The target is KLLA0F27390p from Kluyveromyces.

Target sequence: MSLNLAEMVPNAIGMIAFDDAGQIIEAVGIGKERKEDVLQLQQVELDQDGFGILEHDNVQVLIYKREDKTLAVYTHSSKSDE

Starting antibody Fv, numbered sequentially along each chain: VH: QVQLQESGAEVMKPGASVKISCKATGYNFTSGDIEWVKQRPGHGLEWIGEISPYDGMIYYNEKFKGKATFTADTSSNTAYMQLSSLTSEDSAVYYCARRDEDGDYWGQGTTLTVSS VL: DIELTQSPATLSVTPGDSVSLSCRASQSVYNFLHWYQQKSHESPRLLIKYVSILLSGIPSRFSGSGSGTDFTLSINSVETEDFGMYFCQQVYNPPETFGGGTKLEIK

Predicted starting complex, target first:
């Protein structure tokens, strides 16, 4: 399932879609530079709805899994806490 | 040190083919795509396309389909671009480039001159 | 193809001045916009990726902003090594395209 990343997730800078075998289905934007992340993303504990969030160097990764496909959406995270 | 080293300048006749190499050193060759860019005076920068050494995916700018062919050899950490059926419009500087988390890297450029 | 229009074509400034360079896209490229510097007889160098992410080793006087169709590269207090050409690049929709460039030159 190919999503229009920019229309669905504000501030998205890339994504990786992959299956349970770790085979990349699609990579967009910064996802093309981070394809090796799939190994780590496969190990992330997701909630009962299949959602997870990671943060890595000012980049937030929104993870959604449905059946045998996982979508990781990269966004630029802001650390403007006061 | 991370470097992309391109093959040397070429002078070619119309109708010939040329293969430009881009050898990567100092990083994991499969960790990101290699892009190819053409630069001519008065025409700016043109994206030719990209190849992923990680999964073998290739994207060509439609303008260059049939003109450019990308390959990558992971055993030698080298990407290649072949240009076929050369014309004077192919005279340019050609760059290979790569971006990753830590920076961007560009080859030094390969000057191609096509003259009859 | 998505056309990128950079303005102005040339900026003449004195070291210490602050400047803004404009890049406008013919249709939305959302945040998929990069900025490059190229000095005479050198390869381009990426300064900023995805509008506002400054690459390691690039001085903090460089910053980027914008979204959609209007983007800005700002240089706070220009230094002598900053003179050269600046290009924007969109990576949203193939073929990827570059703007025509802005020349930053000493007044």
């Amino acid at each position: 399932m190919s999503l229009n990343l920019a229309e669905m997730v504000p501030n998205a800078i890339g994504m990786i879609a992959f299956d349970d075998a770790g085979q990349i289905i699609e990579a967009v934007g910064i996802g093309k530079e981070r394809k090796e992340d799939v190994l780590q993303l496969q190990q992330v504990e997701l909630d009962q709805d299949g959602f997870g969030i990671l943060e890595h160097d000012n980049v937030q990764v929104l993870i959604y899994k449905r059946e045998d496909k996982t979508l990781a959406v990269y966004t630029h995270s802001s650390k403007s806490d006061e | 040190q991370v470097q992309l080293q391109e093959s040397g300048a070429e002078v070619m006749k119309p109708g010939a083919s040329v293969k430009i190499s881009c050898k990567a050193t100092g990083y994991n060759f499969t960790s990101g795509d290699i892009e190819w860019v053409k630069q001519r005076p008065g025409h700016g920068l043109e994206w030719i396309g990209e190849i992923s050494p990680y999964d073998g995916m290739i994207y060509y700018n439609e303008k260059f389909k049939g003109k450019a062919t990308f390959t990558a050899d992971t055993s030698s950490n080298t990407a290649y671009m072949q240009l076929s059926s050369l014309t004077s419009e192919d005279s340019a500087v050609y760059y290979c480039a790569r971006r990753d988390e830590d920076g961007d890297y560009w080859g030094q450029g390969t000057t191609l001159t096509v003259s009859s | 193809d998505i056309e990128l229009t950079q303005s102005p074509a040339t900026l003449s400034v004195t070291p210490g001045d602050s400047v803004s360079l404009s890049c406008r896209a013919s249709q939305s490229v959302y945040n998929f916009l990069h900025w490059y510097q190229q000095k005479s007889h050198e390869s381009p160098r990426l300064l900023i990726k995805y509008v506002s992410i400054l690459l390691s080793g690039i001085p903090s006087r460089f910053s980027g902003s914008g979204s959609g169709t209007d983007f800005t590269l700002s240089i706070n207090s220009v230094e002598t090594e900053d003179f050269g050409m600046y290009f924007c690049q969109q990576v949203y929709n193939p073929p990827e395209t570059f703007g025509g460039g802005t020349k930053l030159e000493i007044k």

All structures here are modeled and all outcomes computed, so read every binding effect as a prediction.

## Mutant 1

Problem: What happens when VH Y54F in CDR-H2 is paired with VL Y50K in CDR-L2?

Solution: The mutant scores below the starting design, our first baseline. Originally, VH Y54 rests against target I24, K35 and E36, while VL Y50 packs against target I13 and I30 and hydrogen-bonds to the I30 backbone. Lysine may suit those isoleucines poorly, but the mutant cannot be placed reliably, and either swap could be responsible.

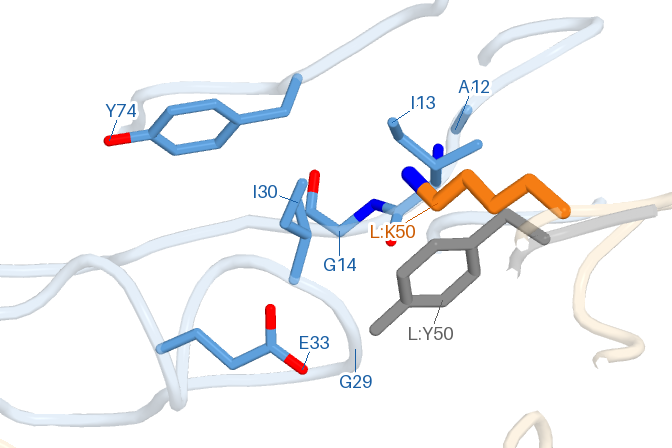
VL Y50K, overlaid on the earlier pose near target I13 and I30, with the old side chain gray, the new orange and target residues blue. The close-ups each come from a single predicted structure, whose polar contacts are dashed; the text goes by what most predictions agree on, which may be fewer bonds.

## Mutant 2

Problem: How do VH N28R and VL Y30F, in each chain's first CDR, fare together?

Solution: They score above the baseline, and both are kept. At VH 28, a hydrogen bond to target E36 becomes a salt bridge, plausibly a better match for that acid. VL F30 still lies against target A6 and E7 without the hydroxyl, and VL F32 gains contact with target G14. Neither swap can claim sole credit.

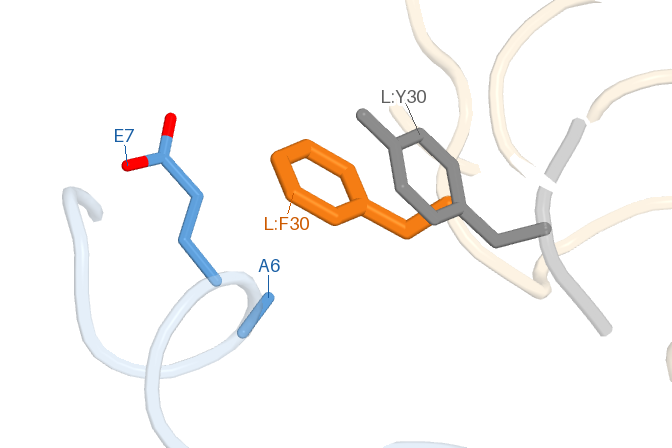
VL Y30F beside target A6 and E7.

## Mutant 3

Problem: What comes of combining VH S31Q in CDR-H1 with VL Y50H?

Solution: This pair scores below the baseline. VH S31 only brushes target K32 through E36, whereas VL Y50 hydrogen-bonds to the backbone of target I13 and I30. The shorter histidine may miss those bonds, though the mutant's pose is too uncertain to tell.

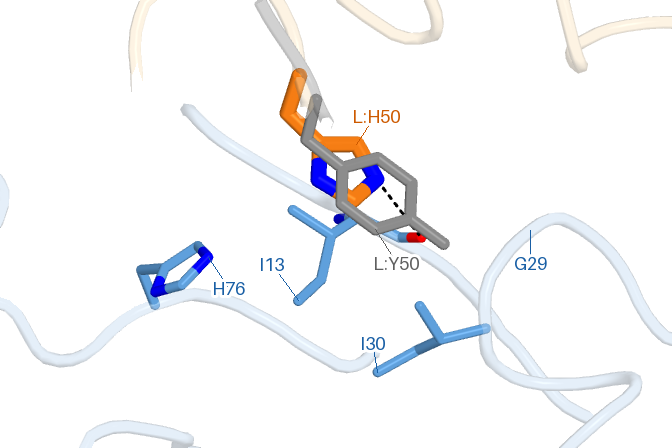
VL Y50H near target I13, G29, I30 and H76.

## Mutant 4

Problem: Where do VH D33R, VL Y50L and the CDR-L3 swap VL Y92F leave the design?

Solution: It scores far below the baseline. VH D33 forms a salt bridge with target K35, which arginine would probably repel. Leucine at VL 50 has no hydroxyl to bond with, while VL Y92 has only glancing contact to lose. No dependable pose emerges to check these explanations.

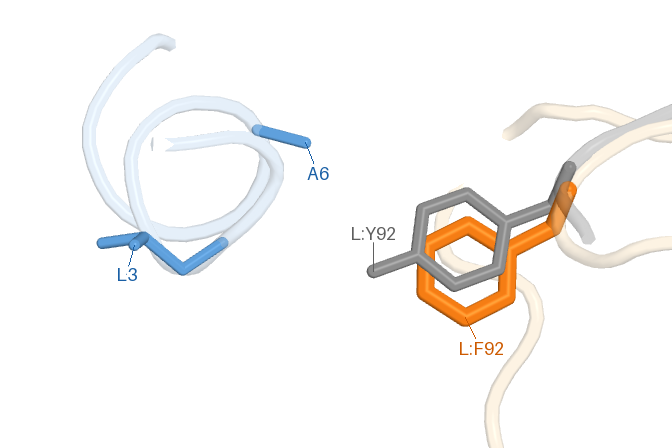
VL Y92F, overlaid on the earlier pose near target L3 and A6.

## Mutant 5

Problem: What is the effect of VH G32N in CDR-H1 together with VL Y50Q?

Solution: The mutant scores far below the baseline. VH G32 grazes target K32 and E33, where a side chain might crowd the loop. Glutamine at VL 50 can hydrogen-bond but lacks a ring to lay against target I13. With the pose unresolved, both reasons remain guesses.

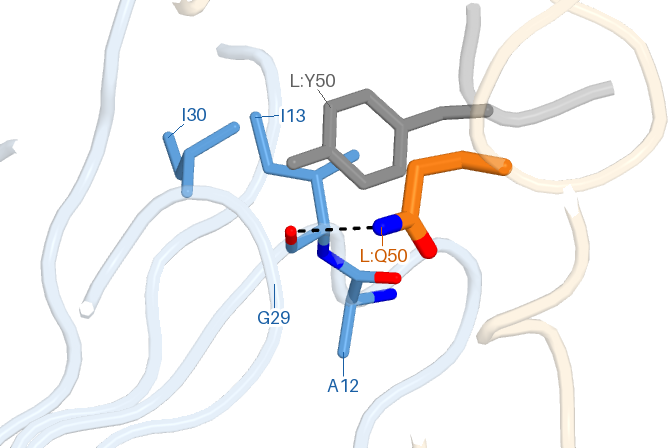
VL Y50Q near target A12, I13, G29 and I30.

## Mutant 6

Problem: What does trimming CDR-L3 with VL V91A do?

Solution: It scores about level with the baseline and is not kept. Valine only skims target V28 and G29, and alanine makes no lasting contact, so that light touch seems dispensable.

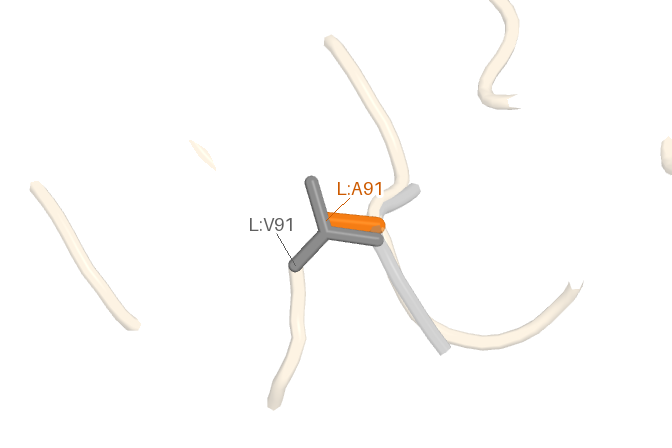
VL V91A, with no target residue close enough to draw.

## Mutant 7

Problem: What if VH R28N and VL F30Y restore the starting residues while VL Y92L is added?

Solution: The mutant scores roughly even with the baseline, which stays. The salt bridge to target E36 reverts to a hydrogen bond, and VL Y30 meets target A6 but not E7. Since the starting design scores lower, VL L92 may be compensating, although its faint contact with target V28 does not show how.

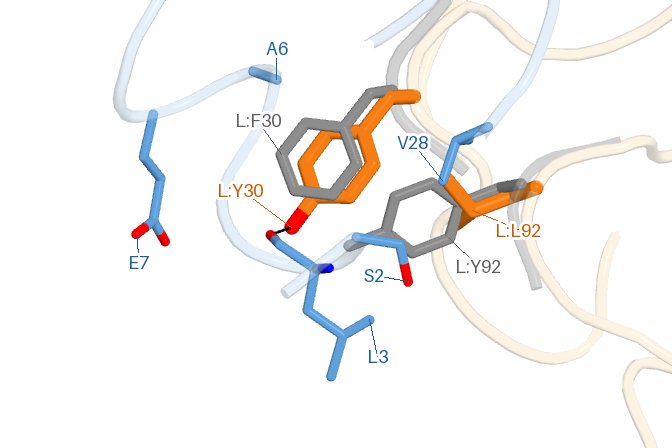
VL F30Y and Y92L near target L3, A6, E7 and V28.

## Mutant 8

Problem: How does VL Y92L fare alongside its neighbor VL N93S?

Solution: Scoring above the baseline, the pair is carried forward. VL 92 goes from brushing target L3 and V28 to brushing only V28, and neither residue at VL 93 holds a contact. The contacts do not explain the gain.

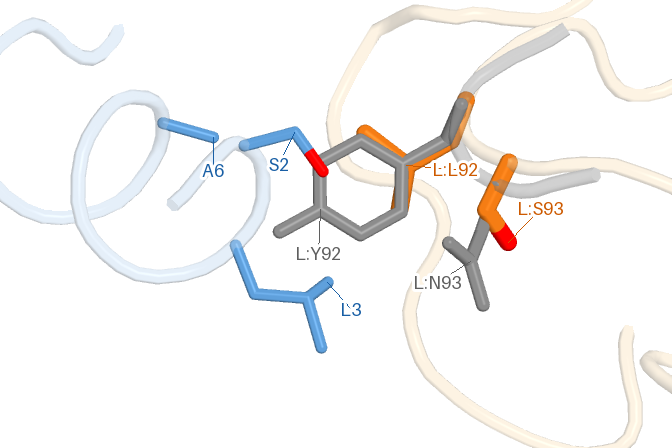
VL Y92L and N93S near target S2, L3 and A6.

## Mutant 9

Problem: What does VL Y50H do by itself?

Solution: It scores below the baseline. Histidine keeps the packing against target I13 but loses tyrosine's hydrogen bonds to the backbone of target I13 and I30. With the swap isolated, those bonds are a likely reason to favor tyrosine in this setting.

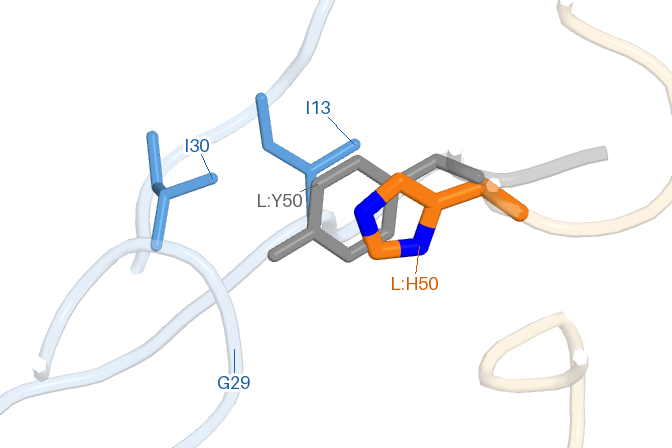
VL Y50H beside target I13, G29 and I30.

## Mutant 10

Problem: How does CDR-L1 respond to VL S28P?

Solution: The mutant scores above the baseline and replaces it. Serine has no persistent contact, whereas proline just reaches target L3, and VL Y50 now also packs against target I30. Proline restricts the backbone, so it may help by steadying the loop.

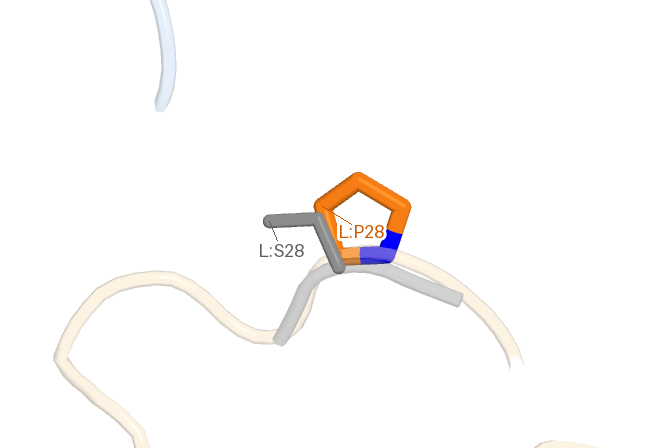
VL S28P, with no target residue near enough to draw.

## Mutant 11

Problem: What follows from placing threonine in each chain's first CDR, with VH R28T and VL F32T?

Solution: The result scores far below the baseline. VL F32 covers target A12, I13, G14, V28 and G29, but the small threonine reaches only I13. Target E36 loses both its salt bridge with VH 28 and its hydrogen bond with VH T30. Either the uncovered nonpolar patch or the lost polar partners could drive the drop.

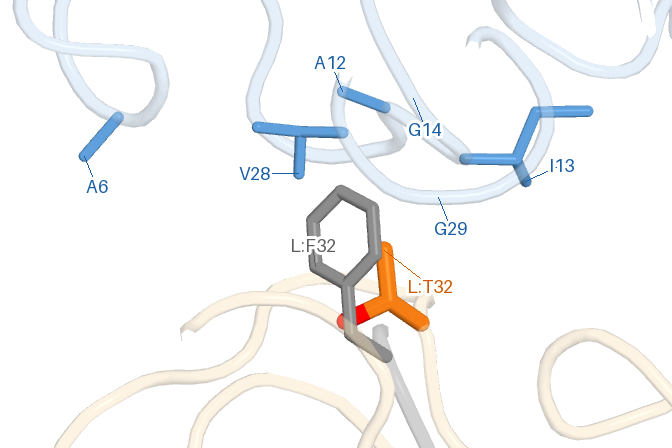
VL F32T beside target A12, I13, G14, V28 and G29.

## Mutant 12

Problem: How do VL Y50I and the reversion VL L92Y compare with the baseline?

Solution: Together they score far below it. Isoleucine retains target I13 but gives up packing with target G29 and I30 and the hydrogen bond to the I30 backbone, suggesting that a nonpolar side chain alone is insufficient here. VL Y92 remains marginal to the interface. Elsewhere, VH S52 and D55 lose contacts with target K35.

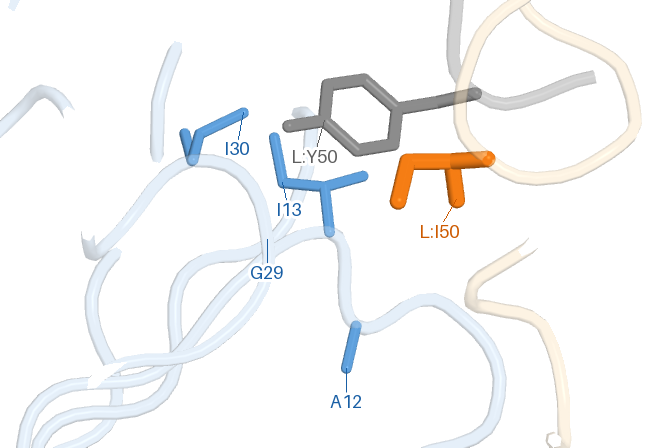
VL Y50I near target A12, I13, G29 and I30.

## Mutant 13

Problem: What happens when VL Y50H comes with VH D102Y in CDR-H3 and VL P94N in CDR-L3?

Solution: The trio scores above the baseline, and all three swaps are kept. VL N94 hydrogen-bonds to target K32, where proline had no stable contact, and new backbone bonds link VH D33 to target K32 and VL L92 to target S2. VH 102 makes no steady contact before or after.

There are costs: VL H50 holds only target I13, VH D55 loses its salt bridge to target K35, and VL N31 loses its bond to target A12. Because Y50H alone scores lower, its companions probably outweigh or alter its effect.

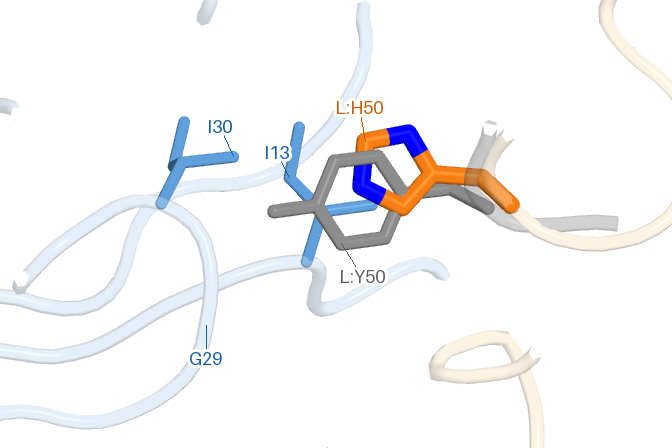
VL Y50H next to target I13, G29 and I30.

## Mutant 14

Problem: How does VH S31Q fare now, paired with VL L33F in CDR-L1?

Solution: This mutant scores above the baseline and takes its place. Where serine only brushed the target, VH Q31 extends along target E36 and makes a backbone-to-backbone hydrogen bond with target K35. VL 33 has no lasting contact in either form, and VL L92 lets go of target S2. Glutamine's reach is a plausible benefit, but an indirect effect of VL F33 cannot be excluded.

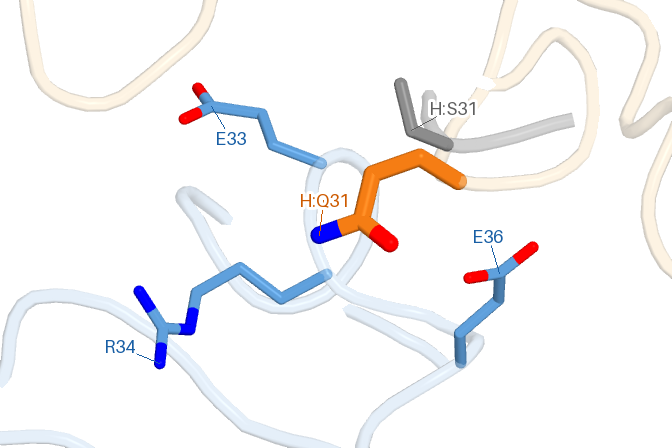
VH S31Q beside target E33, R34 and E36.

## Mutant 15

Problem: What does a proline do in CDR-L3, as VL L92P?

Solution: It scores far below the baseline. Proline packs against target L3, but the contacts across the site shift. VH Q31 and D33 lose their backbone bonds to target K35 and K32, and VH E35 comes close to the like-charged target E33. This rearrangement seems to outweigh the gains, including a restored salt bridge from VH D55 to target K35.

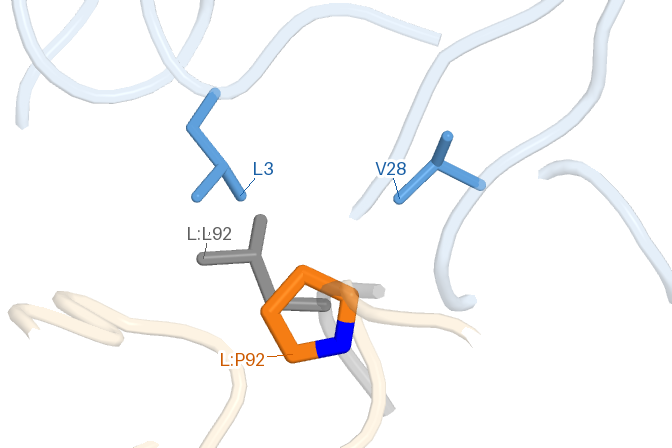
VL L92P near target L3 and V28.

## Mutant 16

Problem: What results from enlarging two aromatics, with VH Y54W and VL F32Y?

Solution: The pair scores far below the baseline. VH W54 adds target L39 to its packing, and VH Q31 gains contacts with target R34 and E36. However, VL 32 loses target L5, and VL F30 loses target A6. A hydroxyl may suit the nonpolar patch poorly, or tryptophan may shift the fit; the paired swaps leave this open.

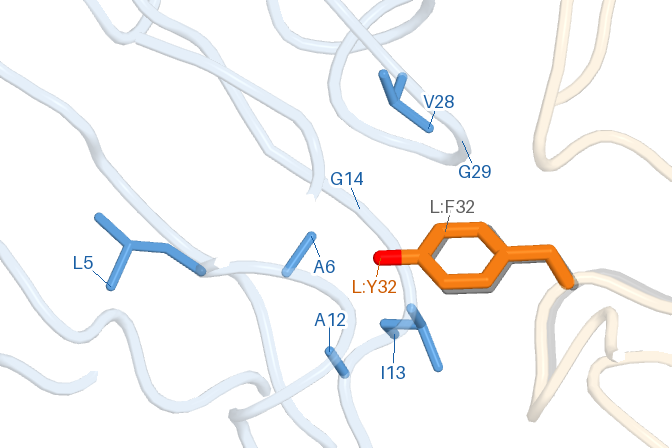
VL F32Y among target L5, A12, I13, G14, V28 and G29.

## What the predictions favor

The best design is mutant 14, which scores far above the start and has a confidently predicted interface. It carries VH N28R, S31Q and D102Y, with VL S28P, Y30F, L33F, Y50H, Y92L, N93S and P94N.

Final sequences: VH: QVQLQESGAEVMKPGASVKISCKATGYRFTQGDIEWVKQRPGHGLEWIGEISPYDGMIYYNEKFKGKATFTADTSSNTAYMQLSSLTSEDSAVYYCARRDEYGDYWGQGTTLTVSS VL: DIELTQSPATLSVTPGDSVSLSCRASQPVFNFFHWYQQKSHESPRLLIKHVSILLSGIPSRFSGSGSGTDFTLSINSVETEDFGMYFCQQVLSNPETFGGGTKLEIK

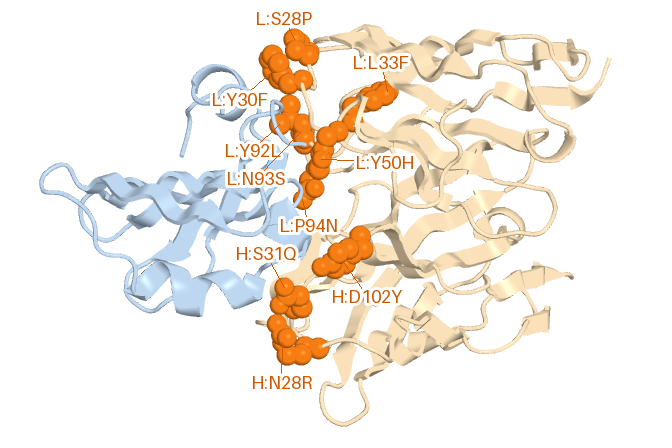
The final complex, with the target pale blue, the binder pale orange and side chains that differ from the start as orange spheres.

Along target K32 through E36, the predictions favor complementary charges and hydrogen bonds. Acidic VH E50 and VL E96 pair with target K32, assisted by polar VL N94. VH D33 pairs with target K35, and VH E101 with target R34, although it also sits near the acidic target D57. VH R99 meets target E33, while VH R28, T30 and Q31 surround target E36.

The nonpolar surfaces favor rings: VL F32 over target L5, A12 to G14, V28 and G29; VL F30 against target A6; and VH Y54 against target I24, K35 and E36. VL 50 favors tyrosine for packing on target I13 and bonding to nearby backbone, with histidine advancing only alongside VH D102Y and VL P94N.

The predictions favor proline at VL 28 but argue against it at VL 92. On the weaker evidence of combined swaps, they also discourage nonaromatic residues at VL 50, replacing VL F32 or VH Y54, adding a side chain at VH G32, and reversing the charge of VH D33.